A phenylalanine on a loop of the target, the N-terminal domain of the RsbT co-antagonist protein RsbRD, marks one side of the site considered here. Beyond it lie helices bearing a mixture of nonpolar and charged side chains. The binder is an 83-residue minibinder with three helices. All structures, and all effects on binding inferred from them, are computed rather than measured.

Target sequence: MELPIYEVLQRNEQHILAEWRSKVFSQVPHVSLSGSTSKSQFTDPISYNIEKDTAVIFKWLIKNADDKDLAEALEEICRLRAVQNSKPSEALGFIWALKQVIHQLLANQKIISSNADGLIDVDERIDEIARQSFDFYCACRAQIYELTVNEIKRMYGRDAG

Starting binder: SSEEDIDRTAREIARFLDRAFEQDPGLALRYLIFLMKRAKKEIAKYPPDSPEGRFARAILEYLKRAYTEYRRRAKAEARRARR

A model of the two together, with the target as the first chain:
């Protein structure tokens, strides 16, 4: 029975997401932490995707979304980081940031020792997020690389390469 | 109106793409590919005759035209940089 720790996470969802998003936005260029009146996936794709995908990832972490939702969110956020040409360690930094935020919250509430099995379960789910994110990032990076090489050849001809 | 929303959205996309292009012409092209994929997903979500479907198709058509234009600008930048 892991209900107590997941209830704590659910009760603190808005706080965790705010802290987590702040760390993620600090890692990307062109970050706006205060969108205008409404966010659009076309006019502000960075903010829109980070806010949408972090919400889905967190819901999955607390067992309120299915695996298909997680995979879609991870593919989207990893594709955004691949588009930005981020190093793998930086691109996957959103995962470590999530872990840091959650562990700090639980430490501050002094419930880690009484929920050791629950924390193990949470950490295993974070590890699953990491495994899928690594695979998605590498796949997106390879696609972007091939597209970039082809565009360079078309723009500069073959003398560039 | 939906036409005004499309025009406003296209202008805002252009501003975003211009900022990306100033940093790196390749970045703008990569964002365009990303945005076209998002538009195609949006089109698939809604009935073709719905306001949302029509909006997404209009945005996709704009993005296709924008890709051609930004690619032309990127090629011109590359030729100028070599001289």
């Amino acid at each position: 029975m892991e209900l107590p720790i997941y209830e704590v996470l659910q009760r603190n969802e808005q706080h965790i997401l705010a802290e987590w998003r702040s760390k993620v936005f600090s890692q990307v260029p062109h970050v706006s932490l205060s969108g205008s009146t409404s966010k659009s996936q076309f006019t502000d794709p960075i903010s829109y995707n980070i806010e949408k995908d972090t919400a889905v990832i967190f819901k999955w972490l607390i067992k309120n979304a299915d695996d298909k939702d997680l995979a879609e969110a991870l593919e989207e956020i990893c594709r955004l980081r691949a588009v930005q040409n981020s190093k793998p360690s930086e691109a996957l930094g959103f995962i470590w940031a999530l872990k840091q935020v959650i562990h700090q919250l639980l430490a501050n509430q002094k419930i880690i020792s009484s929920n050791a099995d629950g924390l193990i379960d949470v950490d295993e789910r974070i590890d699953e997020i990491a495994r899928q994110s690594f695979d998605f990032y590498c796949a997106c990076r390879a696609q972007i690389y091939e597209l970039t090489v082809n565009e360079i050849k078309r723009m500069y001809g073959r003398d560039a390469g | 109106s939906s036409e005004e929303d499309i025009d406003r959205t296209a202008r805002e996309i252009a501003r975003f793409l211009d900022r990306a292009f100033e940093q790196d012409p390749g970045l703008a092209l990569r964002y365009l590919i990303f945005l076209m994929k998002r538009a195609k997903k949006e089109i698939a979500k809604y009935p073709p005759d719905s306001p949302e479907g029509r909006f997404a198709r209009a945005i996709l058509e704009y993005l296709k035209r924008a890709y051609t234009e930004y690619r032309r600008r990127a090629k011109a930048e590359a030729r100028r940089a070599r001289r």

The binder's first helix meets target residues F42 to I46, its second runs from the F42 loop across R79 and V83, and its third touches F42 and M155. Substitutions always refer to the binder. Each mutant is made from, and compared with, the best design so far, called the template.

F16W/F55P is predicted to make the binder bind far worse. In the template, F16 rests on target P45 and I46, and F55 on target F42. The mutant has no reliable pose. Tryptophan may be too bulky and proline may disrupt the third helix, but the two effects cannot be separated.

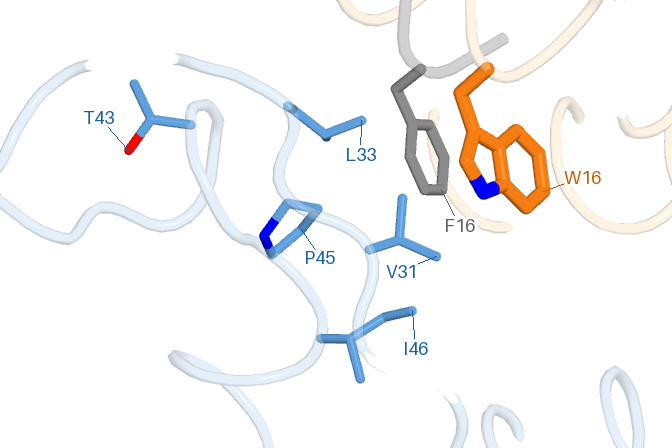
F16W near target V31, L33, T43, P45 and I46, with the old side chain gray, the new one orange and target residues blue. Throughout, dashed lines are the polar contacts of just the one model drawn; the description keeps to bonds found in a majority of the models.

For the I13V/I33F/K75L mutant, the modelled interface binds better, and this becomes the template. Each position keeps its target partners: F42 and T43 for V13, L147 for F33, and M155 for L75. A larger nonpolar face against leucine and an uncharged neighbour for methionine are both plausible benefits, although binder L27 loses contact with target V83.

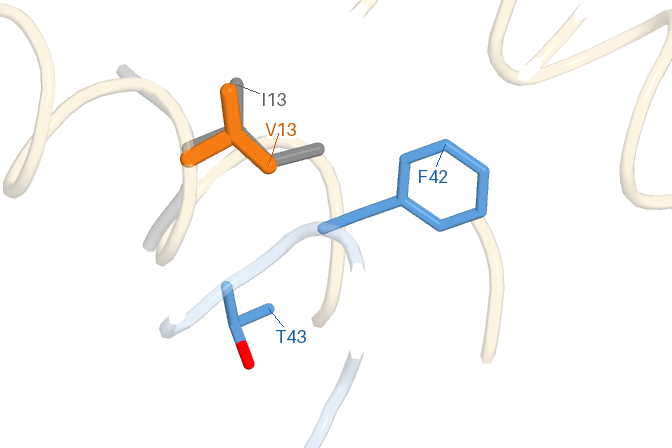
I13V beside target F42 and T43.

Swapped into the template, E12Y/R30I is expected to impair binding severely, and no dependable pose emerges. E12 lies against target T43, while R30 packs against target V83 and I144 and hydrogen-bonds to the V83 backbone. An isoleucine side chain cannot make that bond, which may contribute.

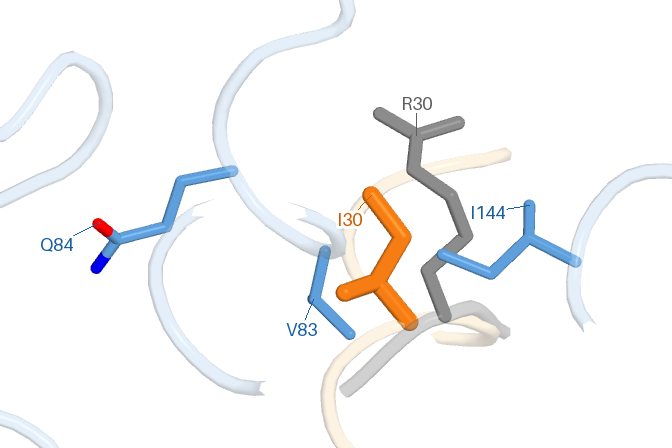
R30I laid onto the earlier design's pose, with target V83, Q84 and I144.

F33I/K40R/L75K weakens predicted affinity. I33 still meets target L147, and position 40 has no steady partner in either form, but K75 only grazes target M155. Binder F34 also loses target P45 and N49. Since two of these substitutions are reversions, the result suggests that F33 or L75 contributed to the earlier gain.

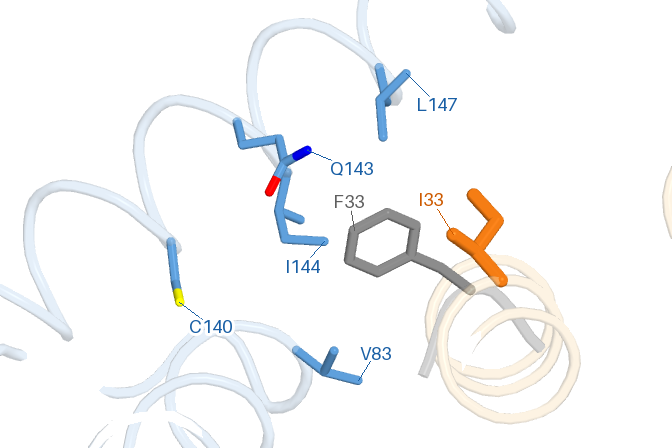
F33I among target V83, C140, Q143, I144 and L147.

The A39G/E42D change hurts computed binding. Glycine all but gives up the contact of A39 with target F42 and generally destabilizes helices. The shorter D42 keeps the hydrogen bond to target Q41 but no longer packs against it, so both substitutions thin the interface at this loop.

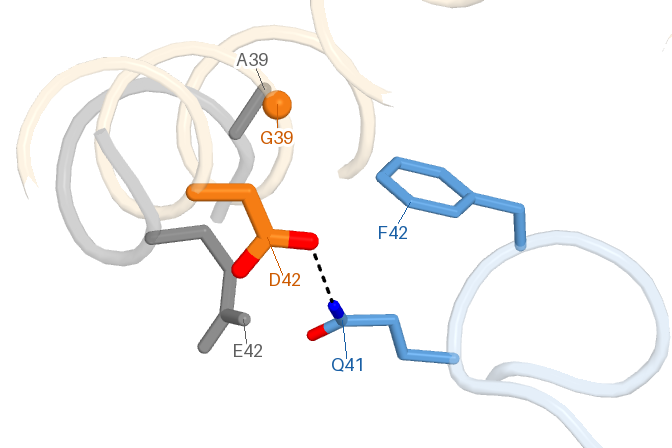
E42D and A39G opposite target Q41 and F42.

R38N/E42Q makes the binder bind better in the prediction, and both substitutions are carried forward. R38 has a hydrogen bond to target Q41 and a salt bridge with E76, but sits close to the like charge of target K52. N38 exchanges all of this for a hydrogen bond to target R79, which now also bonds to the backbone of binder F34. Q42 retains the bond to target Q41. Relief of charge repulsion is one possible explanation.

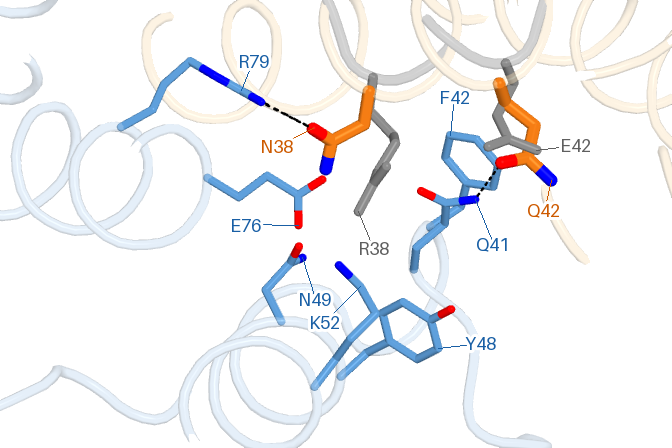
R38N and E42Q with target Q41, F42, N49, K52, E76 and R79.

For the V13I/F33I/Q42E mutant, the interface is predicted to bind about as well as before, and the template stands. I13, I33 and E42 keep target F42, L147 and Q41, respectively, though a few other contacts lapse. As isoleucine is tolerated at position 33 here, the loss with F33I/K40R/L75K more probably stems from one of the other two substitutions.

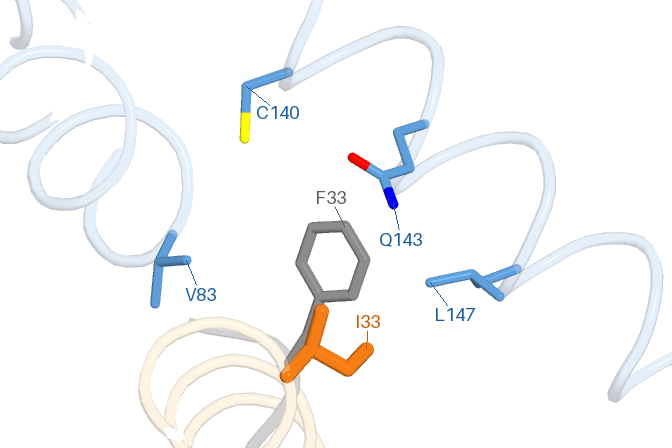
F33I beside target V83, C140, Q143 and L147.

Introduced into the template, F34E/N38Q greatly impairs modelled binding and leaves no credible pose. F34 sits against target N49, R79, L80 and V83, and glutamate would put a charge into this partly nonpolar hollow. That seems the likelier cause, although lengthening N38 may also disturb its bond to target R79.

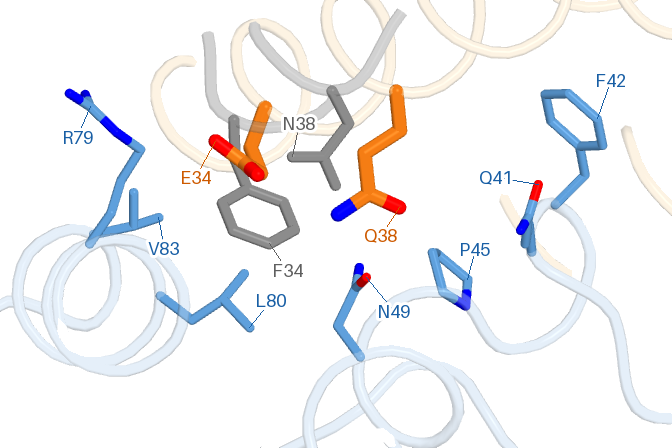
F34E and N38Q with target Q41, F42, P45, N49, R79, L80 and V83.

A20S/R30H/Y31F sharply weakens predicted affinity, again without a reliable pose. A20 scarcely reaches target V31, whereas R30 and Y31 hydrogen-bond to the target's V83 backbone and Q84, respectively. Histidine lacks the reach of arginine, and phenylalanine lacks the hydroxyl of tyrosine, so both neighbouring bonds are probably at risk.

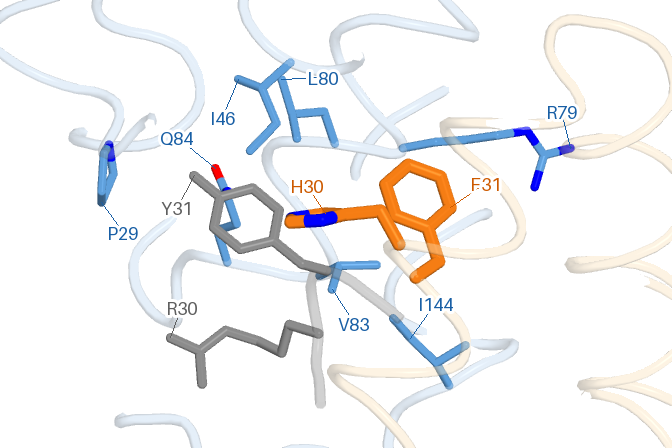
Y31F and R30H near target I46, L80, V83, Q84 and I144.

The R19M/L35M change is computed to hurt binding. M19 packs against target V31 and S32 but forfeits the hydrogen bond from R19 to the S32 backbone. M35 keeps target P45 and loses F42. Either loss could account for the result.

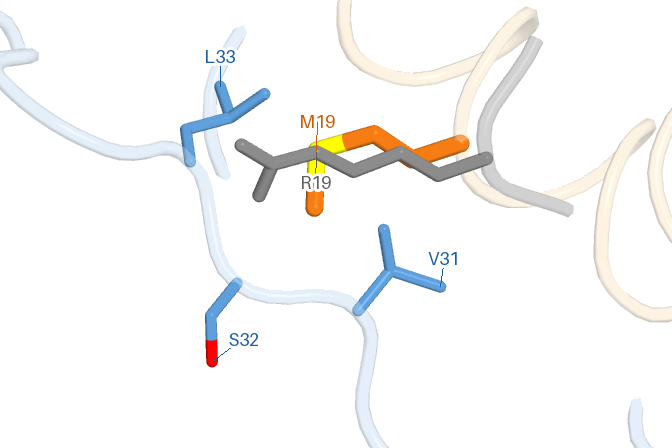
R19M alongside target V31, S32 and L33.

K37Y/N38S makes the binder a better predicted partner and gives the next template. Y37 lies against target R79, as K37 does, but without the lysine's hydrogen bond to target Q143. S38 gives up the bond to R79 and only brushes target Q41 and F42, while binder R30 gains contact with target N85. An aromatic ring may suit the arginine better than another positive charge does, apparently enough to outweigh the lost bonds, though neither substitution is tested alone.

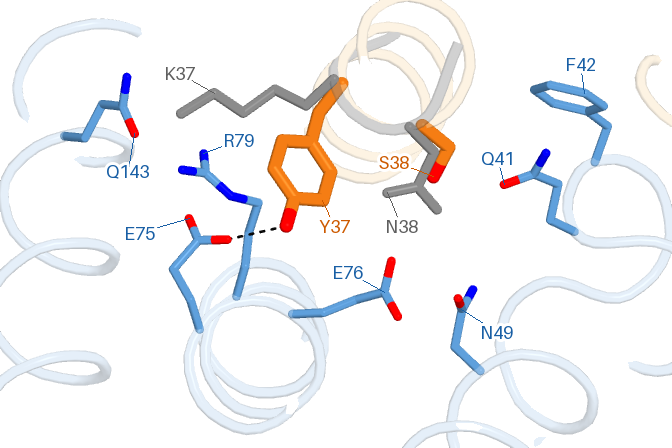
K37Y and N38S with target Q41, F42, E76, R79 and Q143.

For the F16Y/F34Y/A39V mutant, the computed interface binds far worse. Y16 leaves target P45 and I46, keeping V31 and gaining L33. Y34 makes a hydrogen bond to target N49 but loses P45 and E76, and V39 stays on target F42. The added hydroxyls seem to draw both rings away from established packing.

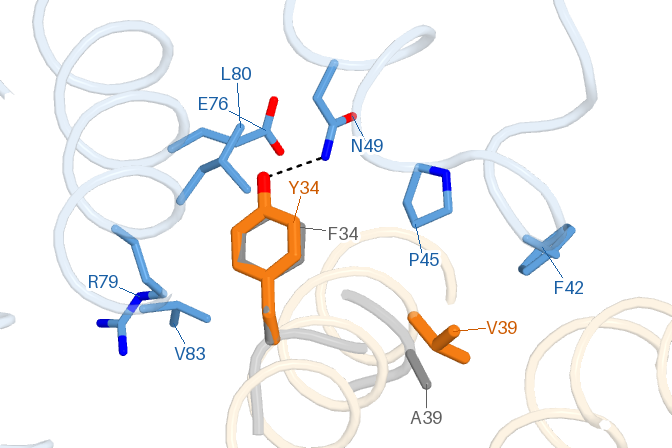
F34Y and A39V among target F42, P45, N49, E76, R79, L80 and V83.

Placed in the template, R8H/F16Y strongly impairs predicted binding. R8 has no steady partner, and H8 merely grazes target S38. Y16 again gains target L33 and loses I46, this time retaining P45. With position 8 so peripheral, the tyrosine is the more likely cause.

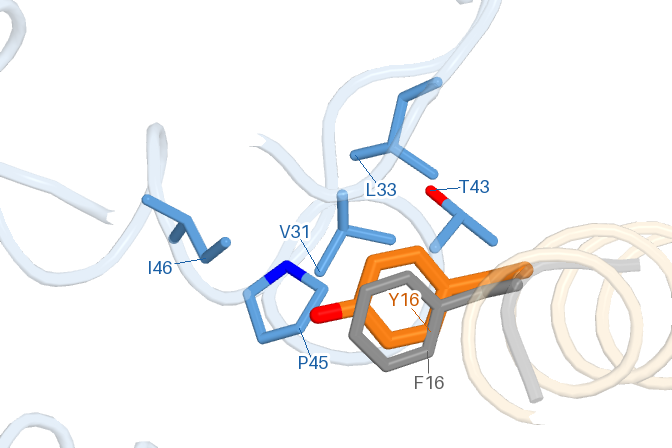
F16Y with target V31, L33, T43, P45 and I46.

E12S/L75I leaves modelled affinity about as it is and is not retained. S12 still touches target T43, and I75 still packs against target M155. The charge at position 12 thus appears dispensable, and either branched nonpolar side chain seems to serve at 75.

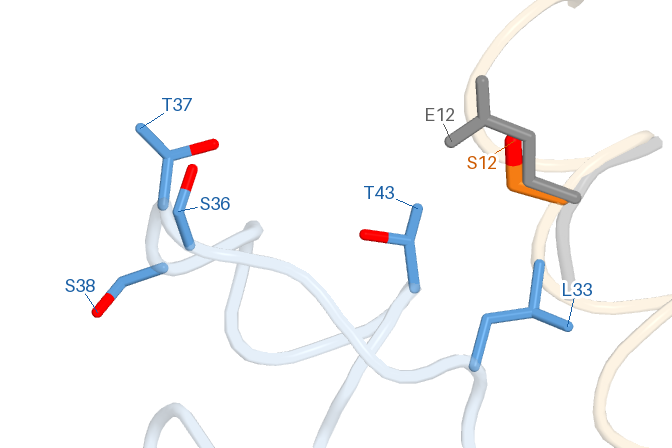
E12S near target L33, S36, T37, S38 and T43.

The F33L/R71H change is roughly neutral for predicted binding, so the template stays. L33 keeps target L147. H71 leaves target E151 and the like charges of R154 and R158 to rest on M155, which binder L75 no longer touches. Binder M36, K64 and Y67 gain contacts on the same target helix, suggesting a rearrangement with no net benefit.

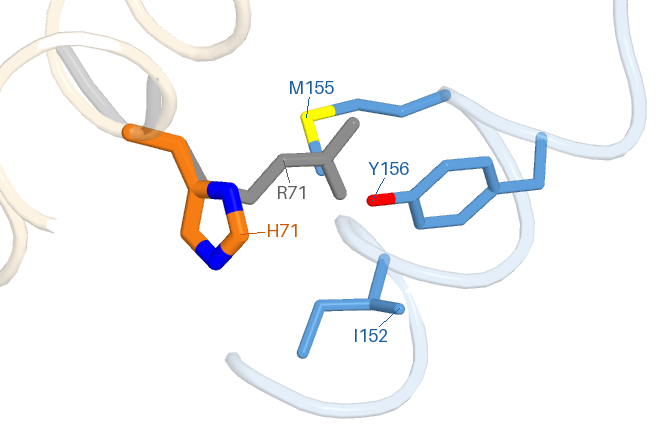
R71H with target I152, M155 and Y156, the old binder laid onto the new pose.

A20T/R30K is expected to make the binder bind worse. T20, like alanine, hardly meets target V31. K30 stays on target V83 but loses the backbone hydrogen bond and the packing with N85 and I144, and it lies near the positive target R141. Binder F34 also loses V83. Despite small gains elsewhere, positive charge alone seems no replacement for arginine.

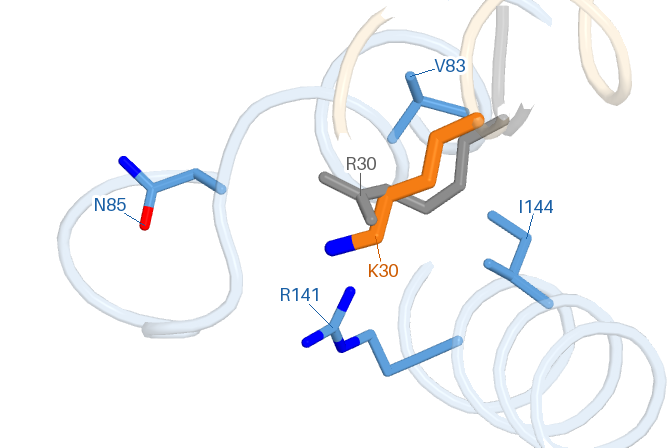
R30K beside target V83, N85, R141 and I144.

For the R8Q/Q42E mutant, the modelled interface binds much as before, and the template is kept. Position 8 remains without a steady partner, and E42 hydrogen-bonds to target Q41 just as Q42 does. This indifference hints that the gain from R38N/E42Q arose mainly at position 38.

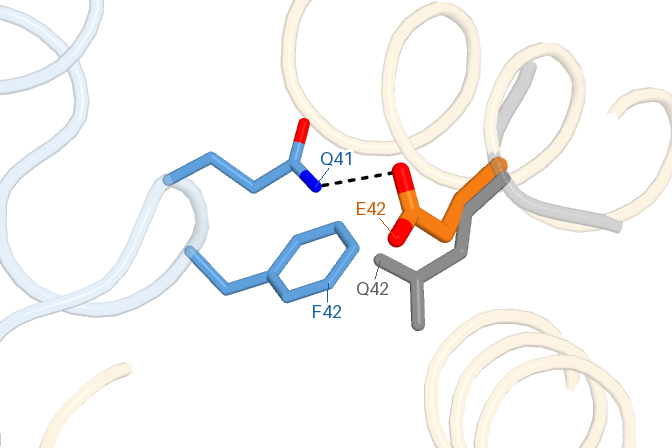
Q42E opposite target Q41 and F42.

Swapped into the template, F16Y/F55M severely impairs computed binding. M55 keeps target F42, but Y16 once more trades target P45 and I46 for L33. Binder Y31 also loses I46, and Q42 its bond to target Q41, which new contacts from the third helix do not offset. F16Y is never tested alone, but every mutant carrying it loses the contact between position 16 and I46 and fares far worse.

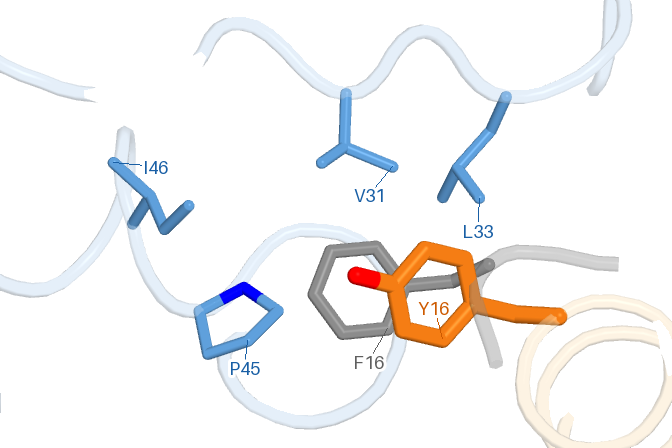
F16Y with target V31, L33, P45 and I46.

The best design overall is therefore the template established by K37Y/N38S, which differs from the start by I13V/I33F/K37Y/R38S/E42Q/K75L. Its interface is confidently modelled, and it is predicted to bind far better than the starting binder.

Final binder: SSEEDIDRTAREVARFLDRAFEQDPGLALRYLFFLMYSAKKQIAKYPPDSPEGRFARAILEYLKRAYTEYRRRALAEARRARR

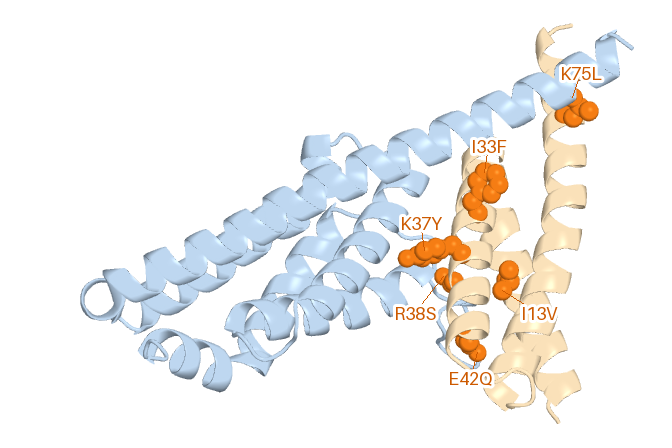
The final complex, with the target pale blue, the binder pale orange and side chains that differ from the start as orange spheres.

For this target, the predictions favor a nonpolar core secured by a few hydrogen bonds, with the caution that every mutant combines substitutions. The core calls for phenylalanine at binder position 16, against target V31, P45 and I46, and at 34, against target P45, R79, L80 and V83. Binder V13, L35, A39, F55 and I59 surround target F42. Arginine is preferred at 30 to reach the target's V83 backbone, beside Y31, which bonds to target Q84. Near target R79, the favored pairing is tyrosine at 37 with a small neutral residue at 38, while binder K41 forms salt bridges with target E72 and E76. There is more latitude elsewhere: phenylalanine, leucine or isoleucine at 33, leucine or isoleucine at 75, and glutamine or glutamate at 42. The predictions argue against larger or hydroxylated rings at 16, polar groups at 34, replacing R30, glycine or proline within the contacting helices, and positive charges at 37 and 38 facing the target's R79 and K52.